A surface that mixes lysine and arginine with aromatic rings poses a double problem: a binder has to accommodate flexible positive charges while covering the nonpolar patches between them. The target here, an NlpC/P60 domain-containing protein from Neptunomonas, presented such a site to a three-helix minibinder of 64 residues. All structures and binding outcomes were computed predictions, with no affinity measurements behind them.

Target sequence: MKYRVIYWVLLISLLAGCSSKGSRPPVAVSAWPAAPFSGFYTQWRGTPYLLGGSSKQGVDCSAFVQHAYRDVLSRSIPRTTLMLSQTGESVAFGAWQVGDLIFFKTGRKQRHVGVYVGDGNFMHASTSVGVTVTPLTNPYWKTRYWMAKRY

Starting binder sequence: QYYDYDEYYEDDIDYLFDKIEEAQKKYKNPEDLKKAYMEIFIIALERSKDKKEIIERFLFIMGQ

In the starting model, binder helix 1 paired D14 and D18 with target K105 and R108, while helix 3 lay against target F93 and the stretch from K142 to W146. Helices 2 and 3 also met the target's N-terminal segment. Each variant was built on the template, meaning the best design up to that point. All mutations were in the binder, and residue numbers above 64 belong to the target.

F60W enlarged a helix 3 ring that rested against target F93, L136, T137 and K142. Predicted affinity rose, and the variant became the template. In a shifted pose, W60 kept those neighbours and hydrogen-bonded with K142, while binder I61 lost its backbone bond to that residue. The indole probably suited this patch by combining a broad nonpolar face with a hydrogen-bond donor.

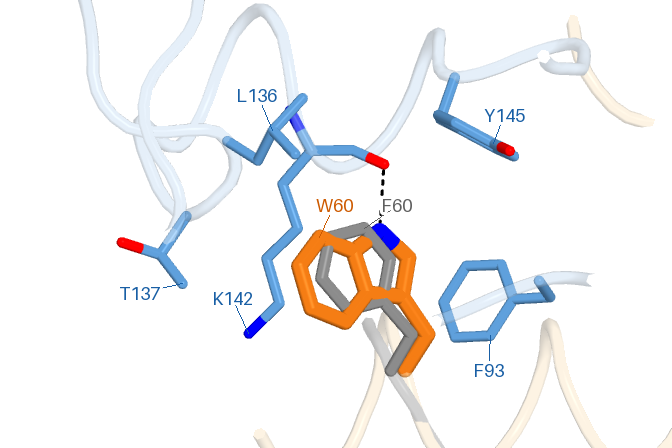
F60W is shown with the old side chain in gray, the new one in orange and target F93, L136, T137, K142 and Y145 in blue. Dashes in these pictures mark polar contacts in a single prediction; a bond that most other predictions lack is treated as absent in the text.

F17M/E56R replaced a helix 1 ring lying against target K105, R144 and W146, and a helix 3 glutamate that grazed F93. The pair was predicted to diminish binding. No reliable pose emerged to explain this, although an added positive charge may have been unwelcome at so basic a site.

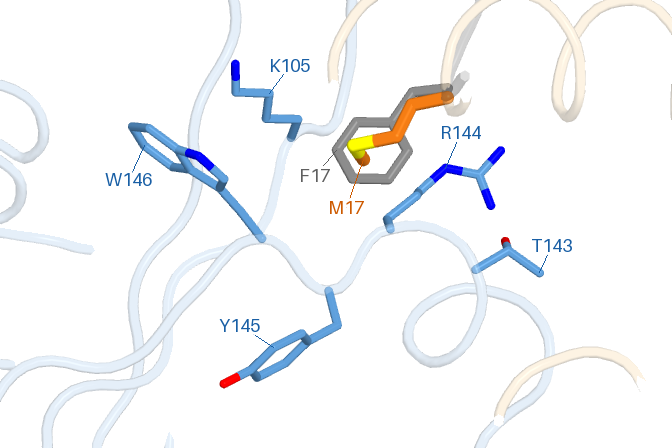
F17M is overlaid on the template's pose near target K105, R144 and W146.

I20V/W60F shortened a helix 1 contact with target T143 and removed the indole beside F93 and K142. This variant was predicted to bind worse and could not be placed with confidence. The decline was consistent with undoing F60W, but the smaller valine could also have contributed.

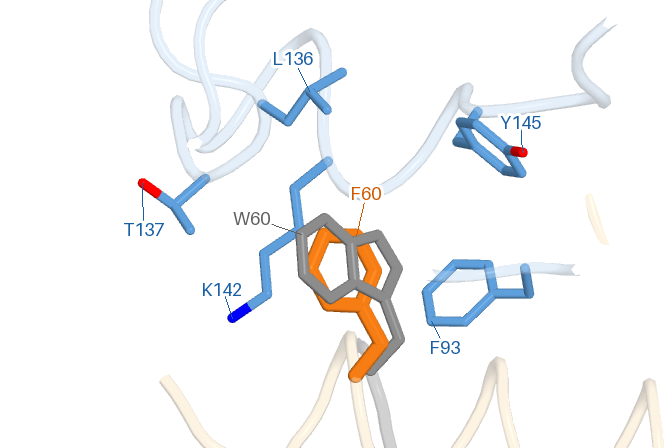
W60F is overlaid on the template's pose beside target F93, L136, T137 and K142.

F17W/Q24M enlarged the ring facing target K105, R144 and W146 and replaced a helix 1 glutamine at the fringe of T143 and R144. Predicted affinity fell sharply, and the binding geometry was uncertain. Tryptophan may have crowded position 17, though its effect was not separated from the loss of the polar amide.

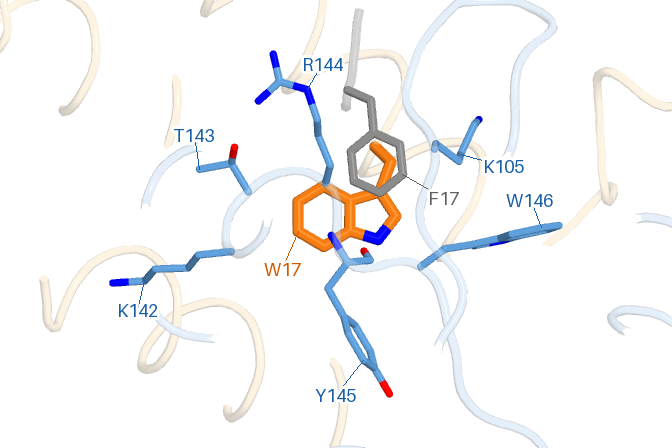
F17W is shown with target K105, R144, Y145 and W146.

E10A/E21D altered two glutamates in marginal contact, one in a loop near target K105 and one in helix 1 near R144. The mutations were predicted to boost binding, and both were carried forward. The binder shifted, leaving A10 without a stable partner and D21 in a salt bridge with R144. The shorter acid may have placed its charge better, but neither mutation was tested alone.

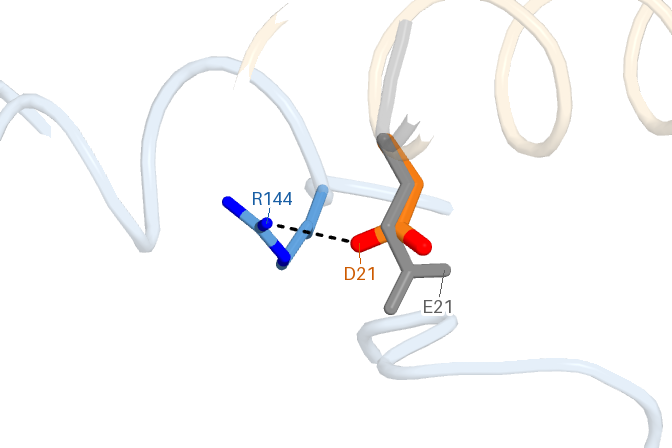
E21D is shown beside target R144, with the previous binder overlaid on the new pose.

Y37W/E56P changed a helix 2 tyrosine that brushed target T143 and the helix 3 glutamate near F93. The variant was predicted to bind far worse, with no dependable pose. Proline lacks the amide hydrogen needed for helical bonding and may have distorted helix 3, while the bulkier W37 could have disturbed the binder's own packing.

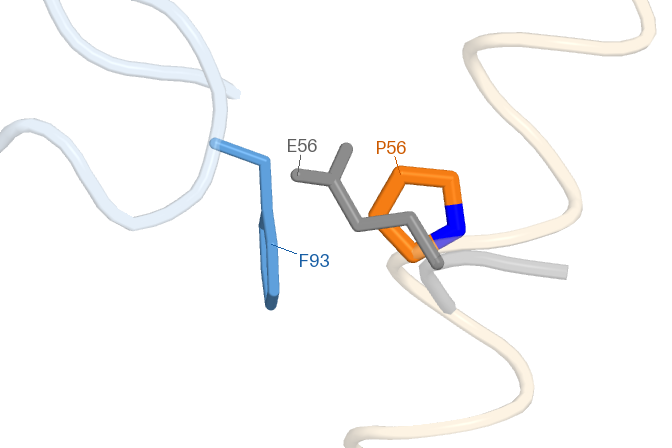
E56P is shown next to target F93.

D21Q put a neutral amide in place of the acid paired with target R144. Predicted affinity fell. The pose moved, and Q21 made only glancing contact with K105, T106 and R144. In this template, the salt bridge appeared to be worth more than anything glutamine offered in return.

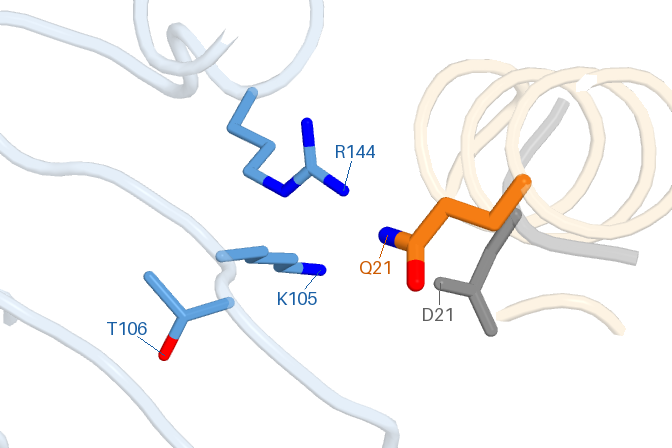
D21Q is shown with target K105, T106 and R144.

F17L substituted a branched aliphatic side chain for the ring then touching target K105, R144, Y145 and W146. It was predicted to boost binding greatly and entered the template. L17 retained all of those partners except Y145. Binder D11 gained a hydrogen bond to W146, I13 settled against the same ring and D14 against K105, although I20 lost its packing with T143. Compact leucine probably let this end of helix 1 seat more closely, a benefit not evident in the earlier pairs containing flexible methionine or bulky tryptophan.

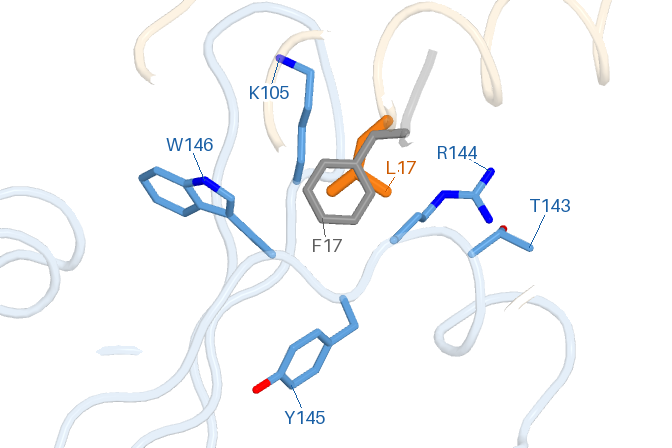
F17L is shown among target K105, R144, Y145 and W146.

D6E/D11E lengthened two loop acids, of which D6 formed a salt bridge with target R108 and D11 a hydrogen bond with W146. The result was a fall in predicted affinity. Both interactions disappeared as the binder moved, and its R57 came away from F93, although its D18 gained a salt bridge with K105. Because charge was unchanged, side-chain reach seemed to matter at one or both positions.

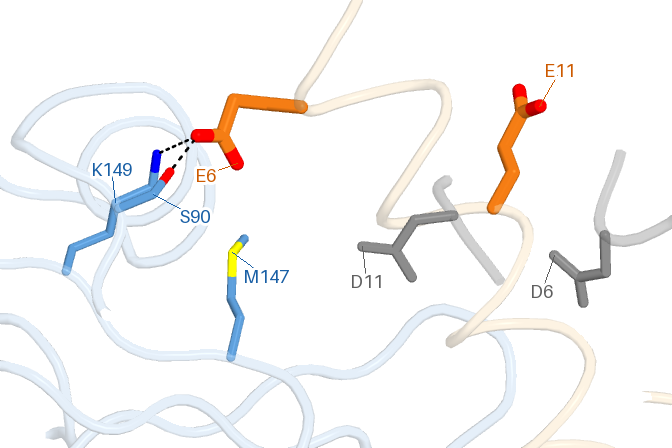
D6E/D11E is shown near target S90, M147 and K149, with the previous binder overlaid on the new pose.

I13K/R57M changed the helix 1 isoleucine on target W146 and a helix 3 arginine that lay against F93 and Y145 while hydrogen-bonding to the backbone of Y145 and W146. Predicted affinity dropped steeply. In the altered pose, K13 still met W146 and bonded to its backbone, but M57 only skimmed Y145 and binder D11 lost its hydrogen bond. Methionine's inability to replace the arginine's bonds was a plausible cause, alongside the new charge at position 13.

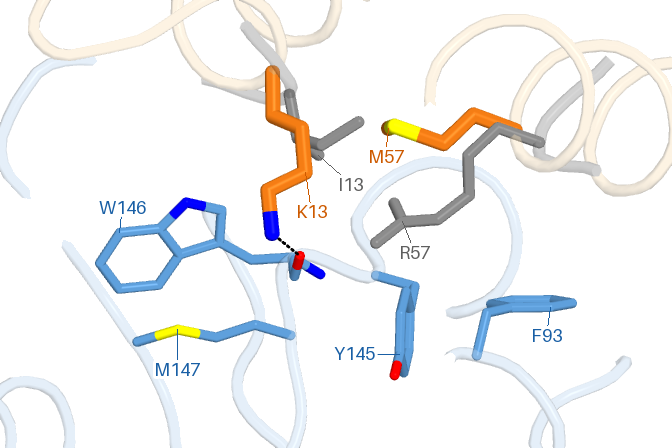
I13K/R57M is shown with target F93, Y145, W146 and M147.

D4H/I61M involved two lightly engaged residues, a loop aspartate near target K109 and a helix 3 isoleucine near K142 and T143. Together the mutations were predicted to diminish binding greatly. M61 packed against T143, but H4 found no lasting partner and binder D18 lost a salt bridge with R108. Weaker charge complementarity may have outweighed the added packing.

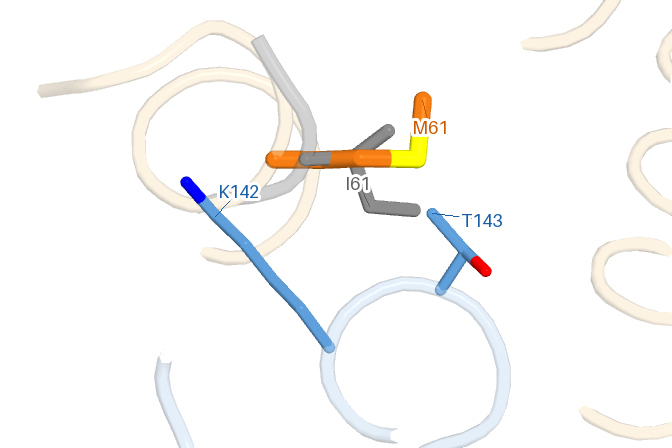
I61M is shown beside target K142 and T143.

D12A removed a carboxylate near the start of helix 1 that had no persistent contact with the target. The variant was predicted to bind far worse. The pose changed, with binder D11 and I13 losing their hold on W146 and D14 its packing against K105. D12 may therefore have acted indirectly, stabilizing the first helical turn or adding long-range attraction to the basic site.

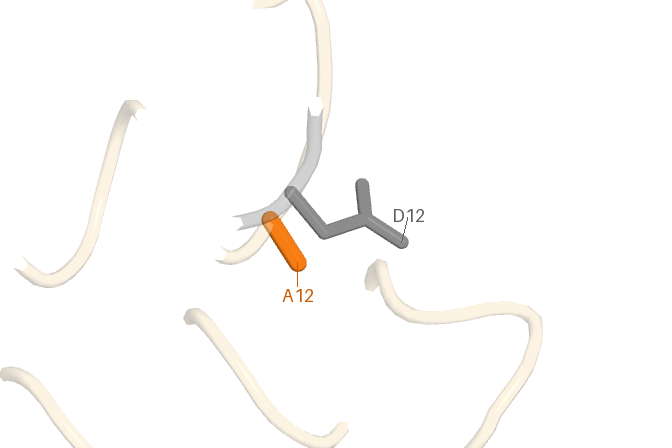
D12A is shown with the previous binder overlaid on the new pose and no target residue close enough to draw.

D14G deleted a helix 1 side chain that formed salt bridges with target K105 and R111. Predicted affinity declined. G14 scarcely reached K105 and W146, and binder D18 switched from R108 to K105 as the pose adjusted. That switch apparently did not make up for the missing acid, and glycine may also have loosened the helix.

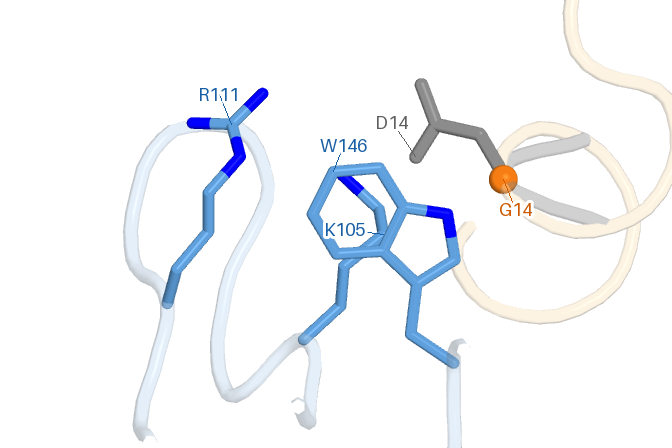
D14G is shown with target K105, R111 and W146.

E56A/I61K changed two helix 3 residues at the edge of the interface, near target F93 and near K142 and T143, respectively. A large fall in predicted affinity followed, and no trustworthy pose was obtained. Removing an acid while adding a lysine could have weakened attraction to the positively charged surface.

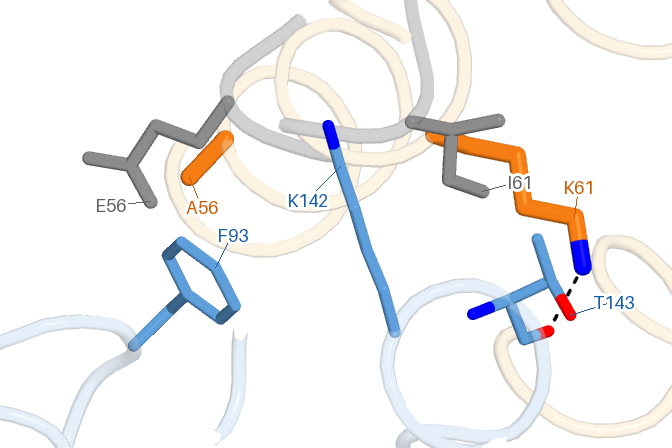
E56A/I61K is shown near target F93, K142 and T143.

I13L/W60F reshaped the side chain on target W146 and shrank the ring that met F93, L136, T137 and K142. This combination was predicted to bind much worse. L13 made only faint contact with W146, and F60 kept the packing but lacked the tryptophan's hydrogen bonds. Binder I61 regained its backbone bond to K142 and E56 packed against F93, but the D11 bond to W146 and the D18 bridge to R108 were lost. Both ends of the interface probably suffered.

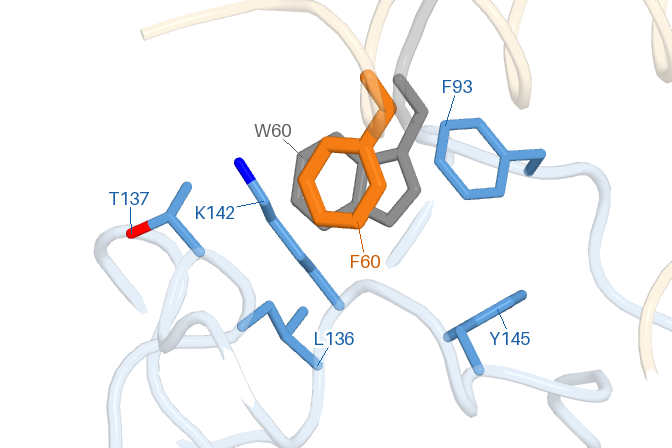
W60F is shown with target F93, L136, T137, K142 and Y145.

D21Q/E56V replaced two acids, D21, which by then only grazed target R144, and E56, still at the margin of F93. The variant was predicted to bind better and became the template. Q21 hydrogen-bonded to the backbone of K105, V56 packed against F93, and binder A10 and D11 closed onto W146. Valine plausibly suited the aromatic neighbour better than glutamate did. Unlike the earlier D21Q, this one had no salt bridge to sacrifice, though its share of the gain remained unknown.

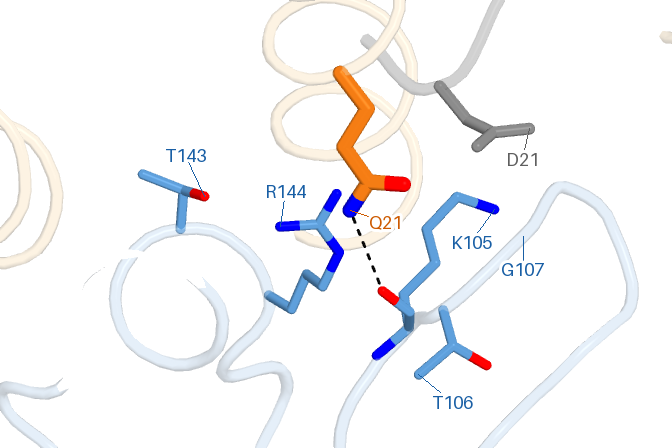
D21Q is shown with target K105, T106, G107 and R144.

Q21D/I61N exchanged the glutamine bonded to the backbone of target K105 for aspartate and put a polar amide in place of the isoleucine bordering K142 and T143. The pair was predicted to diminish binding severely. The binder shifted, D21 did not recover its salt bridge with R144, N61 stayed peripheral, and D11 lost its packing on W146. The missing backbone bond and asparagine's low helix propensity were both possible causes.

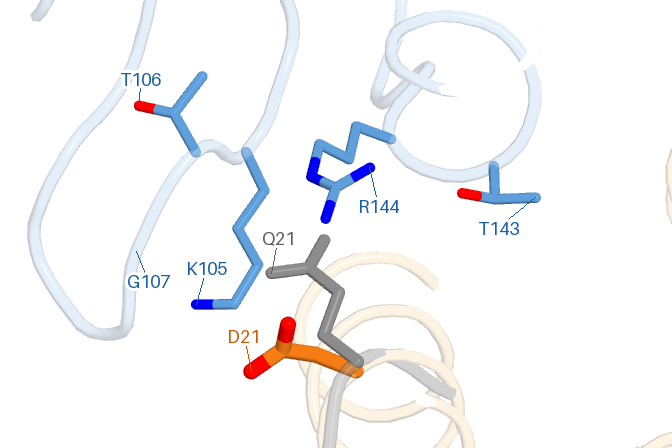
Q21D is shown with target K105, T106, G107 and R144.

The best design thus carried E10A/F17L/E21Q/E56V/F60W relative to the start. It was predicted to bind far better than the starting binder, and its interface was modelled with confidence.

Final binder sequence: QYYDYDEYYADDIDYLLDKIQEAQKKYKNPEDLKKAYMEIFIIALERSKDKKEIIVRFLWIMGQ

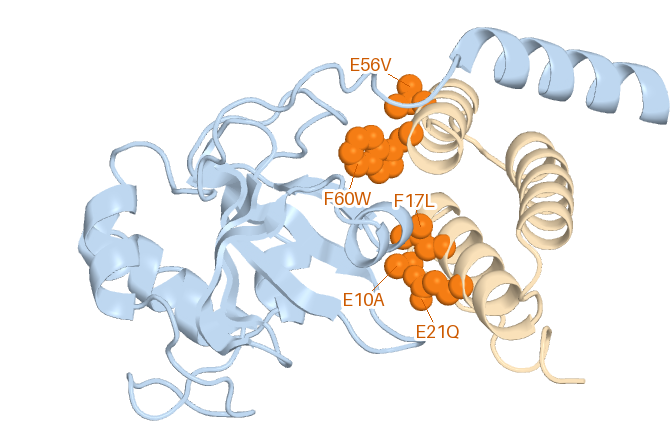
The final complex is shown with the target in pale blue, the binder in pale orange and the side chains that differ from the start as orange spheres.

Overall, the predictions favored a binder that engaged two neighbouring patches. Around target K105 and W146, they favored a compact leucine at binder position 17, supported by isoleucine at 13, a hydrogen-bonding aspartate at 11 and an aspartate at 14 to pair with K105 and R111. Around target F93 and K142, they favored tryptophan at 60, with arginine at 57 bonding to the backbone of Y145 and W146 and a small nonpolar side chain at 56. Position 21 depended on context: aspartate was preferred while it reached R144, whereas glutamine served alongside L17 and V56.

The changes to avoid were removing the acid at 12 or 14 and, on the less direct evidence of paired mutations, lengthening the loop aspartates, enlarging the ring at 17, replacing I61, putting proline in helix 3 or adding positive charge. Residues with little or no target contact, D12 above all, could still matter greatly to predicted affinity.